How do you get a small helical protein to grip a surface where charged side chains sit right beside aromatic rings? Charges need partners or water, while rings favor close nonpolar company. That is the problem posed by our target, a bacterial DUF7689 domain-containing protein. Every structure and outcome I describe comes from computational prediction, and real binding may differ.

Here is the target: MPARLESLFSNLKQANYKITSEESRWYNCTAFAAGETHRWWWPIGAYWPEQAPRHETIESFILAFRALGYAPCDDGALEVGYEKVAIYADESGVPTHMARQLPSGMWTSKCGSLQDIEHETSEALAGFGPSAYGVVVRFLKRSMQK

And here is the starting minibinder: NPEEREEYQKEVMNRLADRFDELRDRYEAGPSEEIKEEIREVLRGLSEEERHIMRAGGLIETAKLILN

Predicted starting complex, target first:
């Protein structure tokens, strides 16, 4: 029987992801992409950096992650000396998810109230319709910190 | 103040998530239109603030799976 995540996300297959946490409500996808597991990040109703407007827009997410040193970049390819995050949006352009790139070039995501996963590509959670987060609309990168 | 608002938001999210987790577990144990209708009633009863909190916590995605 496929795992609950595979029934939710049509592009997840047993071979292209692994579960790396328990289910949790202590943090959400945006906080996890920011490297935090102790609170939620969201423009409305949660923590959000002061420099970003409290709107559920891609531009607000870009501004919020600028506070962490991120800037837009062209793609999710692994670049030496950089780390990346991806912003997903639905067909209406509303932000739905964020993923964080690992040093291996794989991605990690918090899937709502479910688990953290590591997934081979950002596209593993992408697609339109109820079985995906939409598409990746932005990649952001920053210099790696020691 | 920000600390009191954060505590309130956590309380609201936990209450909503508990309700959804209970409905999800019941649905997985015995699928029925009655349980789907209970989920729809929870979604219909959300205030605007509660709907934002549910989106922030990813509960909308879980509801989509069950209602499809």
């Amino acid at each position: 029987m496929p795992a609950r995540l595979e029934s939710l996300f049509s592009n997840l297959k047993q071979a292209n992801y692994k579960i790396t946490s328990e289910e949790s409500r202590w943090y959400n996808c945006t906080a996890f992409a920011a490297g935090e597991t102790h609170r939620w990040w969201w423009p409305i109703g949660a923590y959000w950096p002061e420099q970003a407007p409290r709107h559920e827009t891609i531009e607000s997410f870009i501004l919020a992650f600028r506070a962490l040193g991120y800037a837009p970049c062209d793609d999710g390819a692994l670049e030496v000396g950089y780390e990346k995050v991806a912003i997903y949006a639905d067909e209406s352009g509303v932000p739905t998810h964020m993923a964080r790139q690992l040093p291996s070039g794989m991605w990690t995501s918090k899937c709502g109230s479910l688990q953290d996963i590591e997934h081979e590509t950002s596209e593993a959670l992408a697609g339109f319709g109820p079985s995906a987060y939409g598409v990746v609309v932005r990649f952001l990168k920053r210099s790696m910190q020691k | 103040n920000p600390e009191e608002r954060e505590e309130y938001q956590k309380e609201v999210m936990n209450r909503l998530a508990d309700r959804f987790d209970e409905l999800r577990d019941r649905y997985e144990a015995g699928p029925s239109e009655e349980i789907k209708e209970e989920i729809r009633e929870v979604l219909r009863g959300l205030s605007e603030e509660e709907r934002h909190i549910m989106r922030a916590g990813g509960l909308i995605e879980t509801a989509k799976l069950i209602l499809n």

Every swap is in the binder, and each mutant is compared with the baseline, the best design so far.

We begin with D18E, in helix 1, where Asp18 forms a salt bridge with target Arg25. Honestly, this mutant looks like a wash in the prediction. The longer glutamate only grazes Arg25, so this bridge may be dispensable on its own.

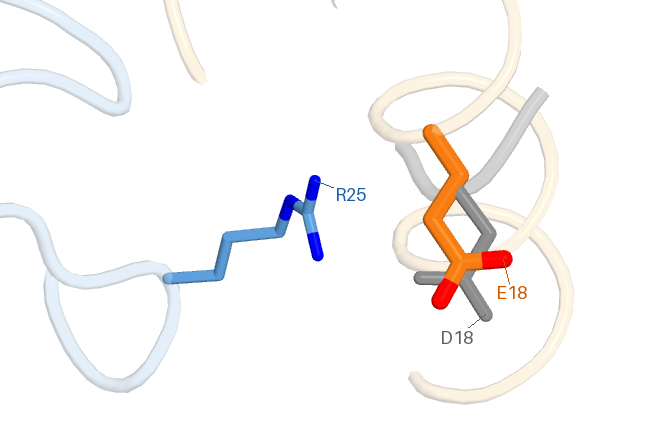
D18E beside target Arg25, with the old side chain gray, the new one orange and target residues blue. The close-ups each come from a single predicted structure, whose polar contacts are dashed; some don't hold up in repeat predictions, and the text doesn't count them.

In helix 3, H52Y replaces a histidine resting against target Ile44. Flag on this swap: a possible no-op for predicted affinity. Tyrosine keeps that contact, and binder Arg55 adds packing against target Glu56. Apparently either ring will do.

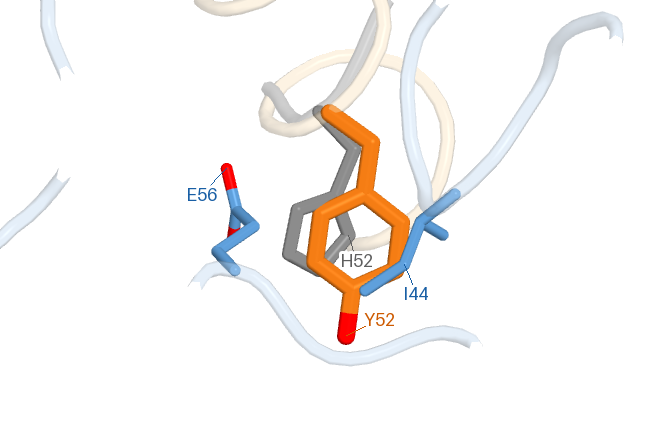
H52Y with target Ile44 and Glu56.

N68L changes the binder's terminal residue, which leans on target Pro130. With this swap, the complex is predicted to form about as readily. Leucine leans on the same proline, and its extra hydrophobicity brings no evident benefit.

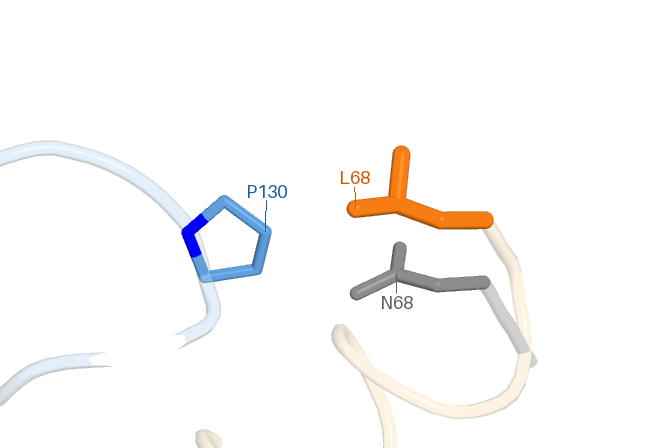
N68L with target Pro130.

Now A56K, in helix 3. Ala56 nestles against target Trp40 and Trp42, and its backbone hydrogen-bonds to target Asn28. The sequence containing A56K is predicted to bind more loosely. No reliable pose emerges, but a long, charged side chain plausibly cannot fit where a methyl group sat.

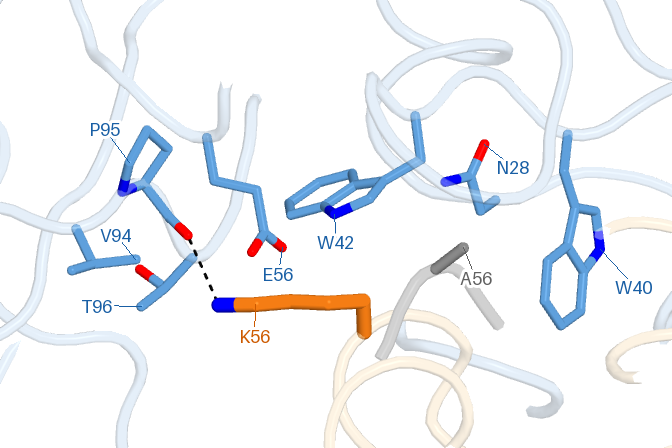
A56K with target residues including Asn28, Trp40 and Trp42.

The next mutant pairs A56L, at that same spot, with N14Y, whose asparagine just brushes target Arg25. Honestly, it looks like a step backward in the prediction. Again the binder cannot be placed confidently. Tyr14 may share the blame, but both replacements for Ala56 are consistent with a shortage of room.

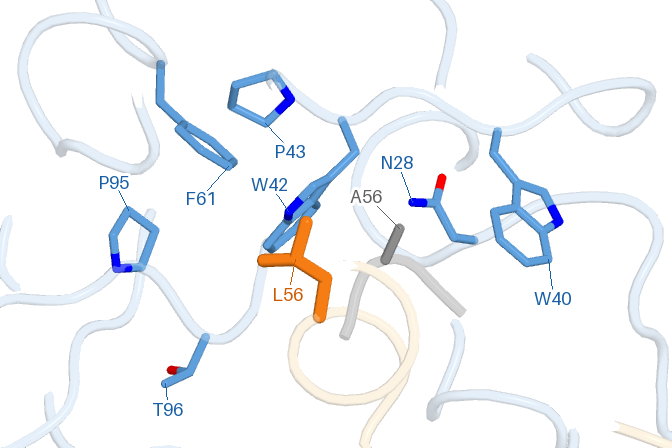
A56L, laid onto the earlier design's pose, with target residues including Asn28, Trp40 and Trp42.

Over in helix 4, we combine E61D and T62Y. Glu61 lies against target Tyr133, and Thr62 skims target Ser113. Flag on this pair: probably no change in predicted affinity. Asp61 hardly reaches target Leu8 and Tyr133, while Tyr62 meets target Arg4, so a loss and a gain may cancel.

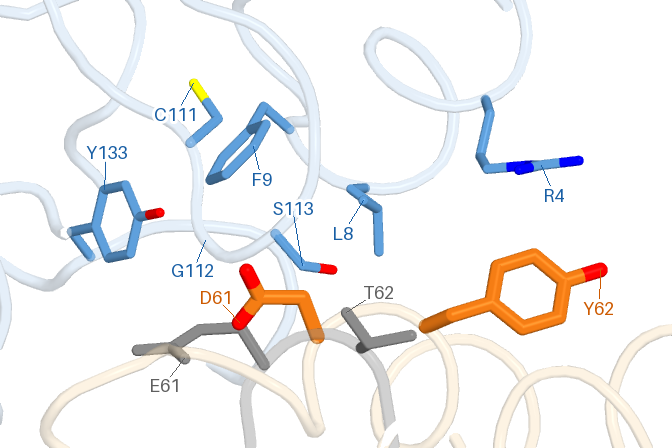
E61D and T62Y with target residues including Arg4, Leu8, Ser113 and Tyr133.

E61D, at the Tyr133 contact, returns with E6V, whose glutamate only grazes target Arg39. With these swaps, the complex is expected to form just as readily. Val6 has no lasting contact, Asp61 again brushes Tyr133, and binder Asn14 gains a hydrogen bond to target Arg25. Neither glutamate seems essential.

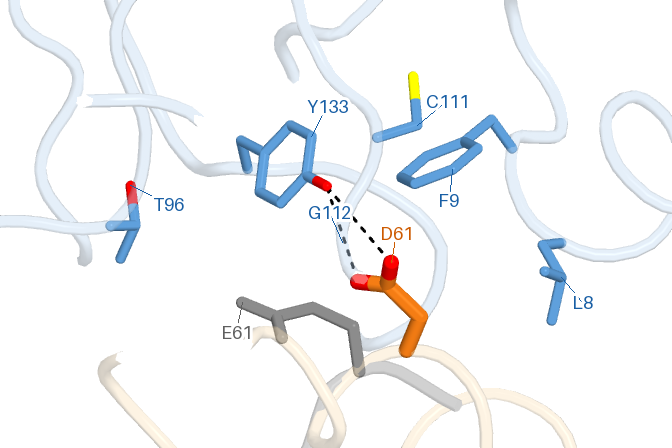
E61D with target residues including Leu8, Thr96 and Tyr133.

Next come E28D and R55K. Binder Glu28 pairs with target Arg4, while Arg55 lies against target Trp42 and forms a salt bridge with target Glu56. This sequence is predicted to bind more tightly, and becomes the baseline. The pose shifts: Asp28 has no steady partner, and Lys55 keeps arginine's contacts while also packing against Glu56. Binder Asn14 engages target Arg25 and Trp26, and binder Glu61 hydrogen-bonds to the backbone of target Gly112. The new seating may explain the gain, though this mutant cannot separate the two swaps.

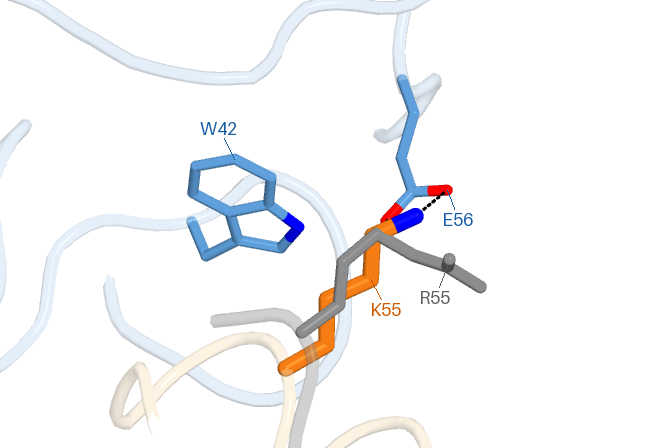
R55K with target Trp42 and Glu56.

Q9N shortens a helix 1 glutamine that hydrogen-bonds to the backbone of target Gly45. Honestly, this mutant looks like a predicted improvement, and we carry it forward. Asparagine keeps the bond, perhaps with less flexibility to give up. Helix 4 also trades contacts: Glu61 gains target Leu8 and Cys111, Leu65 exchanges target Phe9 for Arg4, and Thr62 leaves target Ser113 and Leu114. So the cause need not be local.

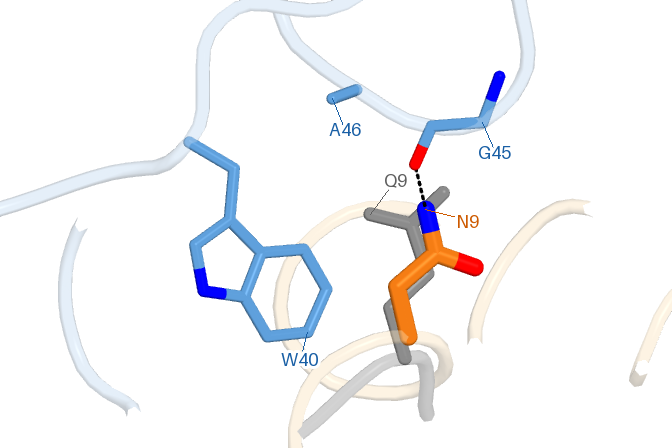
Q9N with target Trp40, Gly45 and Ala46.

Now take M13I with G57A. Met13 rests on target Trp40, and Gly57 lightly touches target Trp40, Gly112 and Ser113. Flag on this pair: a predicted affinity loss. Yet Ile13 contacts both Trp40 and target Arg25, and Ala57 settles against Trp40. The contacts don't explain it, although a branched side chain at 13 or an added methyl at 57 could fit awkwardly.

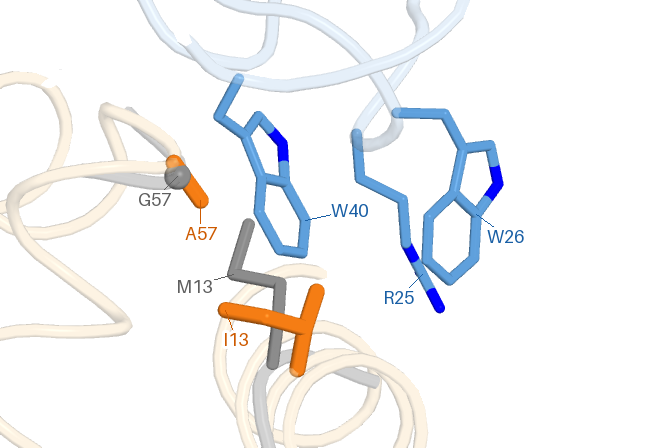
G57A and M13I with target Arg25, Trp26 and Trp40.

K55R puts arginine back where lysine packs and pairs with target Glu56. If the binder undergoes this swap, the complex is predicted to form less readily. Arginine keeps the salt bridge and meets target Trp42, but the pose shifts. Despite some new contacts, binder Gly58 loses its backbone hydrogen bond with target Ser113, and Glu61 leaves target Leu8 and Cys111. This isolates a preference for lysine, perhaps because its smaller tip seats the binder better.

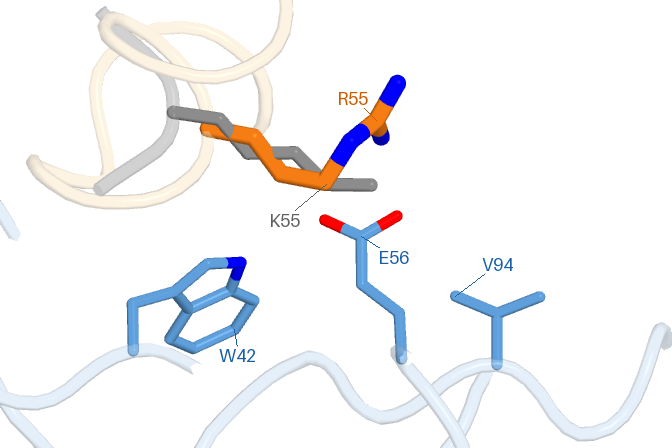
K55R with target Trp42, Glu56 and Val94.

A17M enlarges a helix 1 alanine lying against target Arg25. The sequence containing A17M is predicted to bind far more loosely. Methionine contacts target Trp40 instead, and binder Glu61 loses its hydrogen bond to target Gly112. Extra bulk probably disturbs a close approach between the proteins.

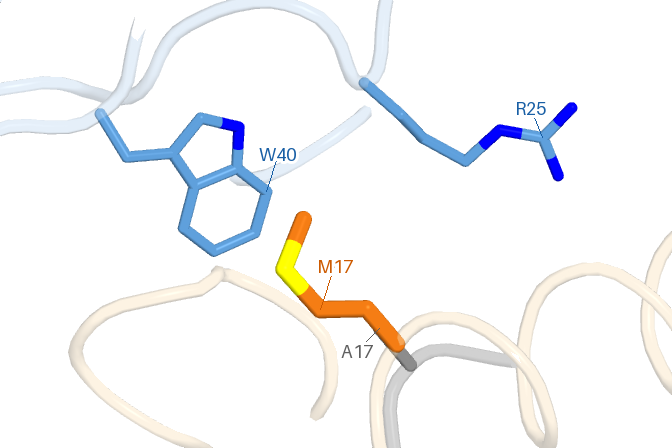
A17M with target Arg25 and Trp40, the old binder laid onto the new pose.

H52N revisits the histidine on target Ile44. Honestly, the prediction makes this one look like a wash. Asparagine holds the contact, and binder Lys64 reaches target Pro130. It seems position 52 needs no ring at all.

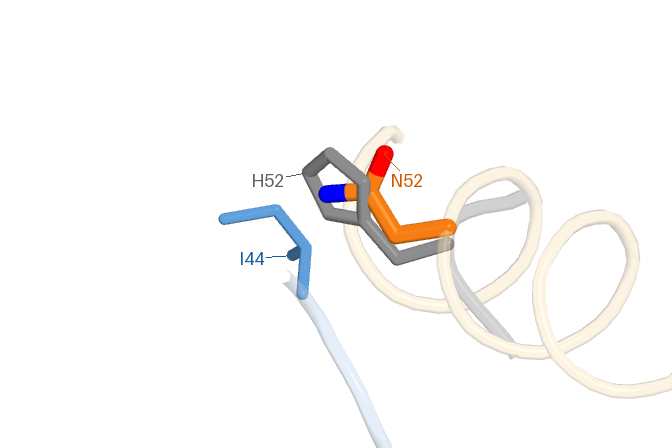
H52N with target Ile44.

A17L and D21T both face target Arg25, which Ala17 touches and Asp21 holds in a salt bridge. Flag on this pair: a large predicted affinity loss. Leu17 still meets the arginine, but Thr21 scarcely does. Crowding at 17 would agree with the methionine result, though the missing charge could also matter.

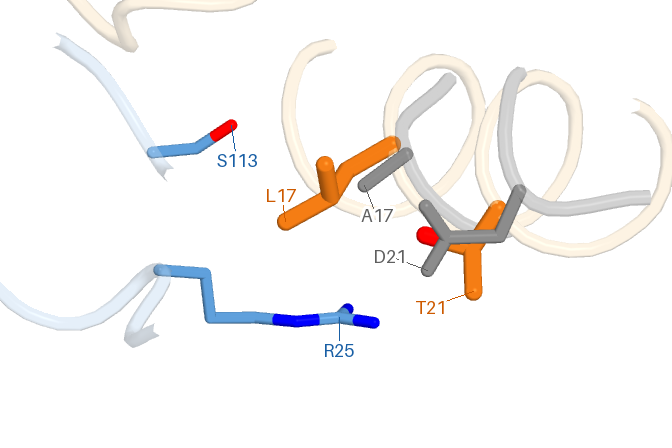
A17L and D21T with target Arg25 and Ser113.

Now D28W with E61M. In the current baseline, Asp28 forms a salt bridge with target Arg4. Glu61 sits among target Leu8, Cys111, Gly112 and Tyr133, hydrogen-bonding to the last two. With these swaps, the complex is predicted to form more readily, giving us a new baseline.

The pose shifts, with Trp28 covering target Arg4, Leu8 and Leu114, and Met61 lying against target Thr96 and Tyr133. Binder Leu65 gains target Phe9, Ser131 and Ala132. Binder Arg24 leaves the like-charged Arg4, while Gly58 loses its backbone bond to target Ser113. Nonpolar packing plausibly suits this patch better than carboxylates do, but the swaps share the credit.

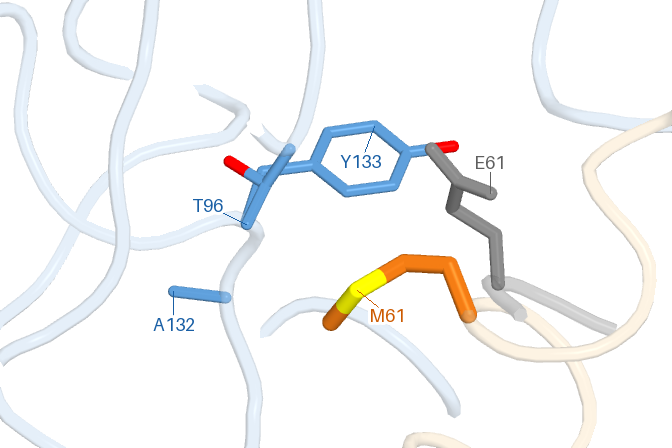
E61M with target Thr96, Ala132 and Tyr133, the old binder laid onto the new pose.

K10Q changes a helix 1 lysine that has no consistent target contact at this stage. The sequence containing it is expected to bind with much the same tightness. Glutamine merely skims target Arg25 and Trp40, presumably too lightly to matter.

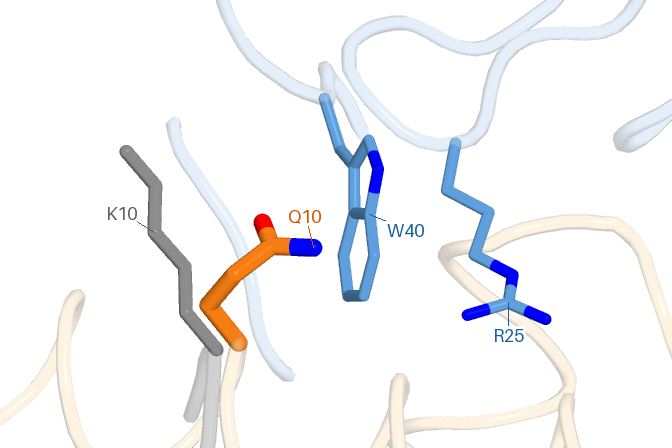
K10Q with target Arg25 and Trp40.

M13F returns us to the methionine on target Trp40. Honestly, this looks like an improvement in the prediction, and we keep it. Phenylalanine contacts both Trp40 and target Arg25, while binder Ala17 loses its Arg25 contact. Isoleucine reached the same pair in a mutant that fared worse, so the flat aromatic face may be what helps.

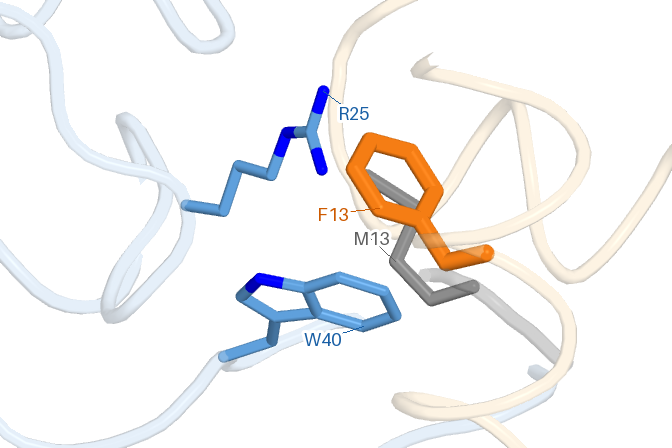
M13F with target Arg25 and Trp40.

Consider K10V with D18Q. Lys10 now hydrogen-bonds to the backbone of target Trp26 and lies along target Trp40, while Asp18 pairs with target Arg25. Flag on these swaps: a steep drop in predicted affinity. Valine makes no lasting contact, and glutamine only brushes Arg25. Each position tolerated a different swap earlier, so the cost may come from lysine's newer contacts, from removing the acid, or from both.

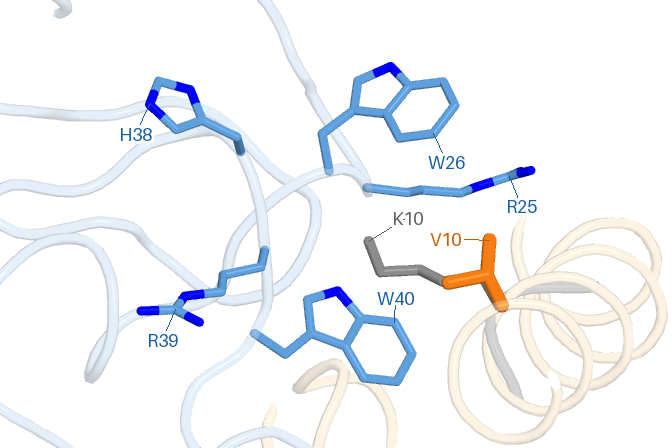
K10V with target residues including Arg25, Trp26 and Trp40.

The best design overall is therefore the M13F mutant, carrying Q9N, M13F, E28W, R55K and E61M relative to the start. It is predicted to be far better than the starting binder, with a confidently modelled interface.

Its sequence is: NPEEREEYNKEVFNRLADRFDELRDRYWAGPSEEIKEEIREVLRGLSEEERHIMKAGGLIMTAKLILN

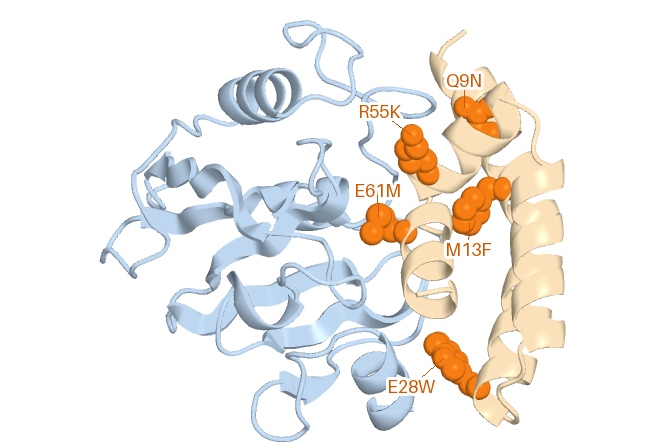
The final complex, with the target pale blue, the binder pale orange and side chains that differ from the start as orange spheres.

So what does this target want? Around its Trp40, Trp42 and Arg25, the predictions favor an aromatic ring at binder position 13 and small alanines at 17 and 56. They favor asparagine at 9 for the target's Gly45 backbone, and lysine over arginine at 55 for its Glu56. Across the target patch that includes Leu8, Leu114 and Tyr133, they favor Trp28 and Met61 together, alongside binder Leu65.

They also favor keeping binder Lys10 and the acids at 18 and 21 that face target Arg25, though the evidence comes from paired swaps. Positions 52 and 68 look forgiving. What the predictions discourage most is bulk at 17 or 56, and mutants that strip a negative charge from beside Arg25.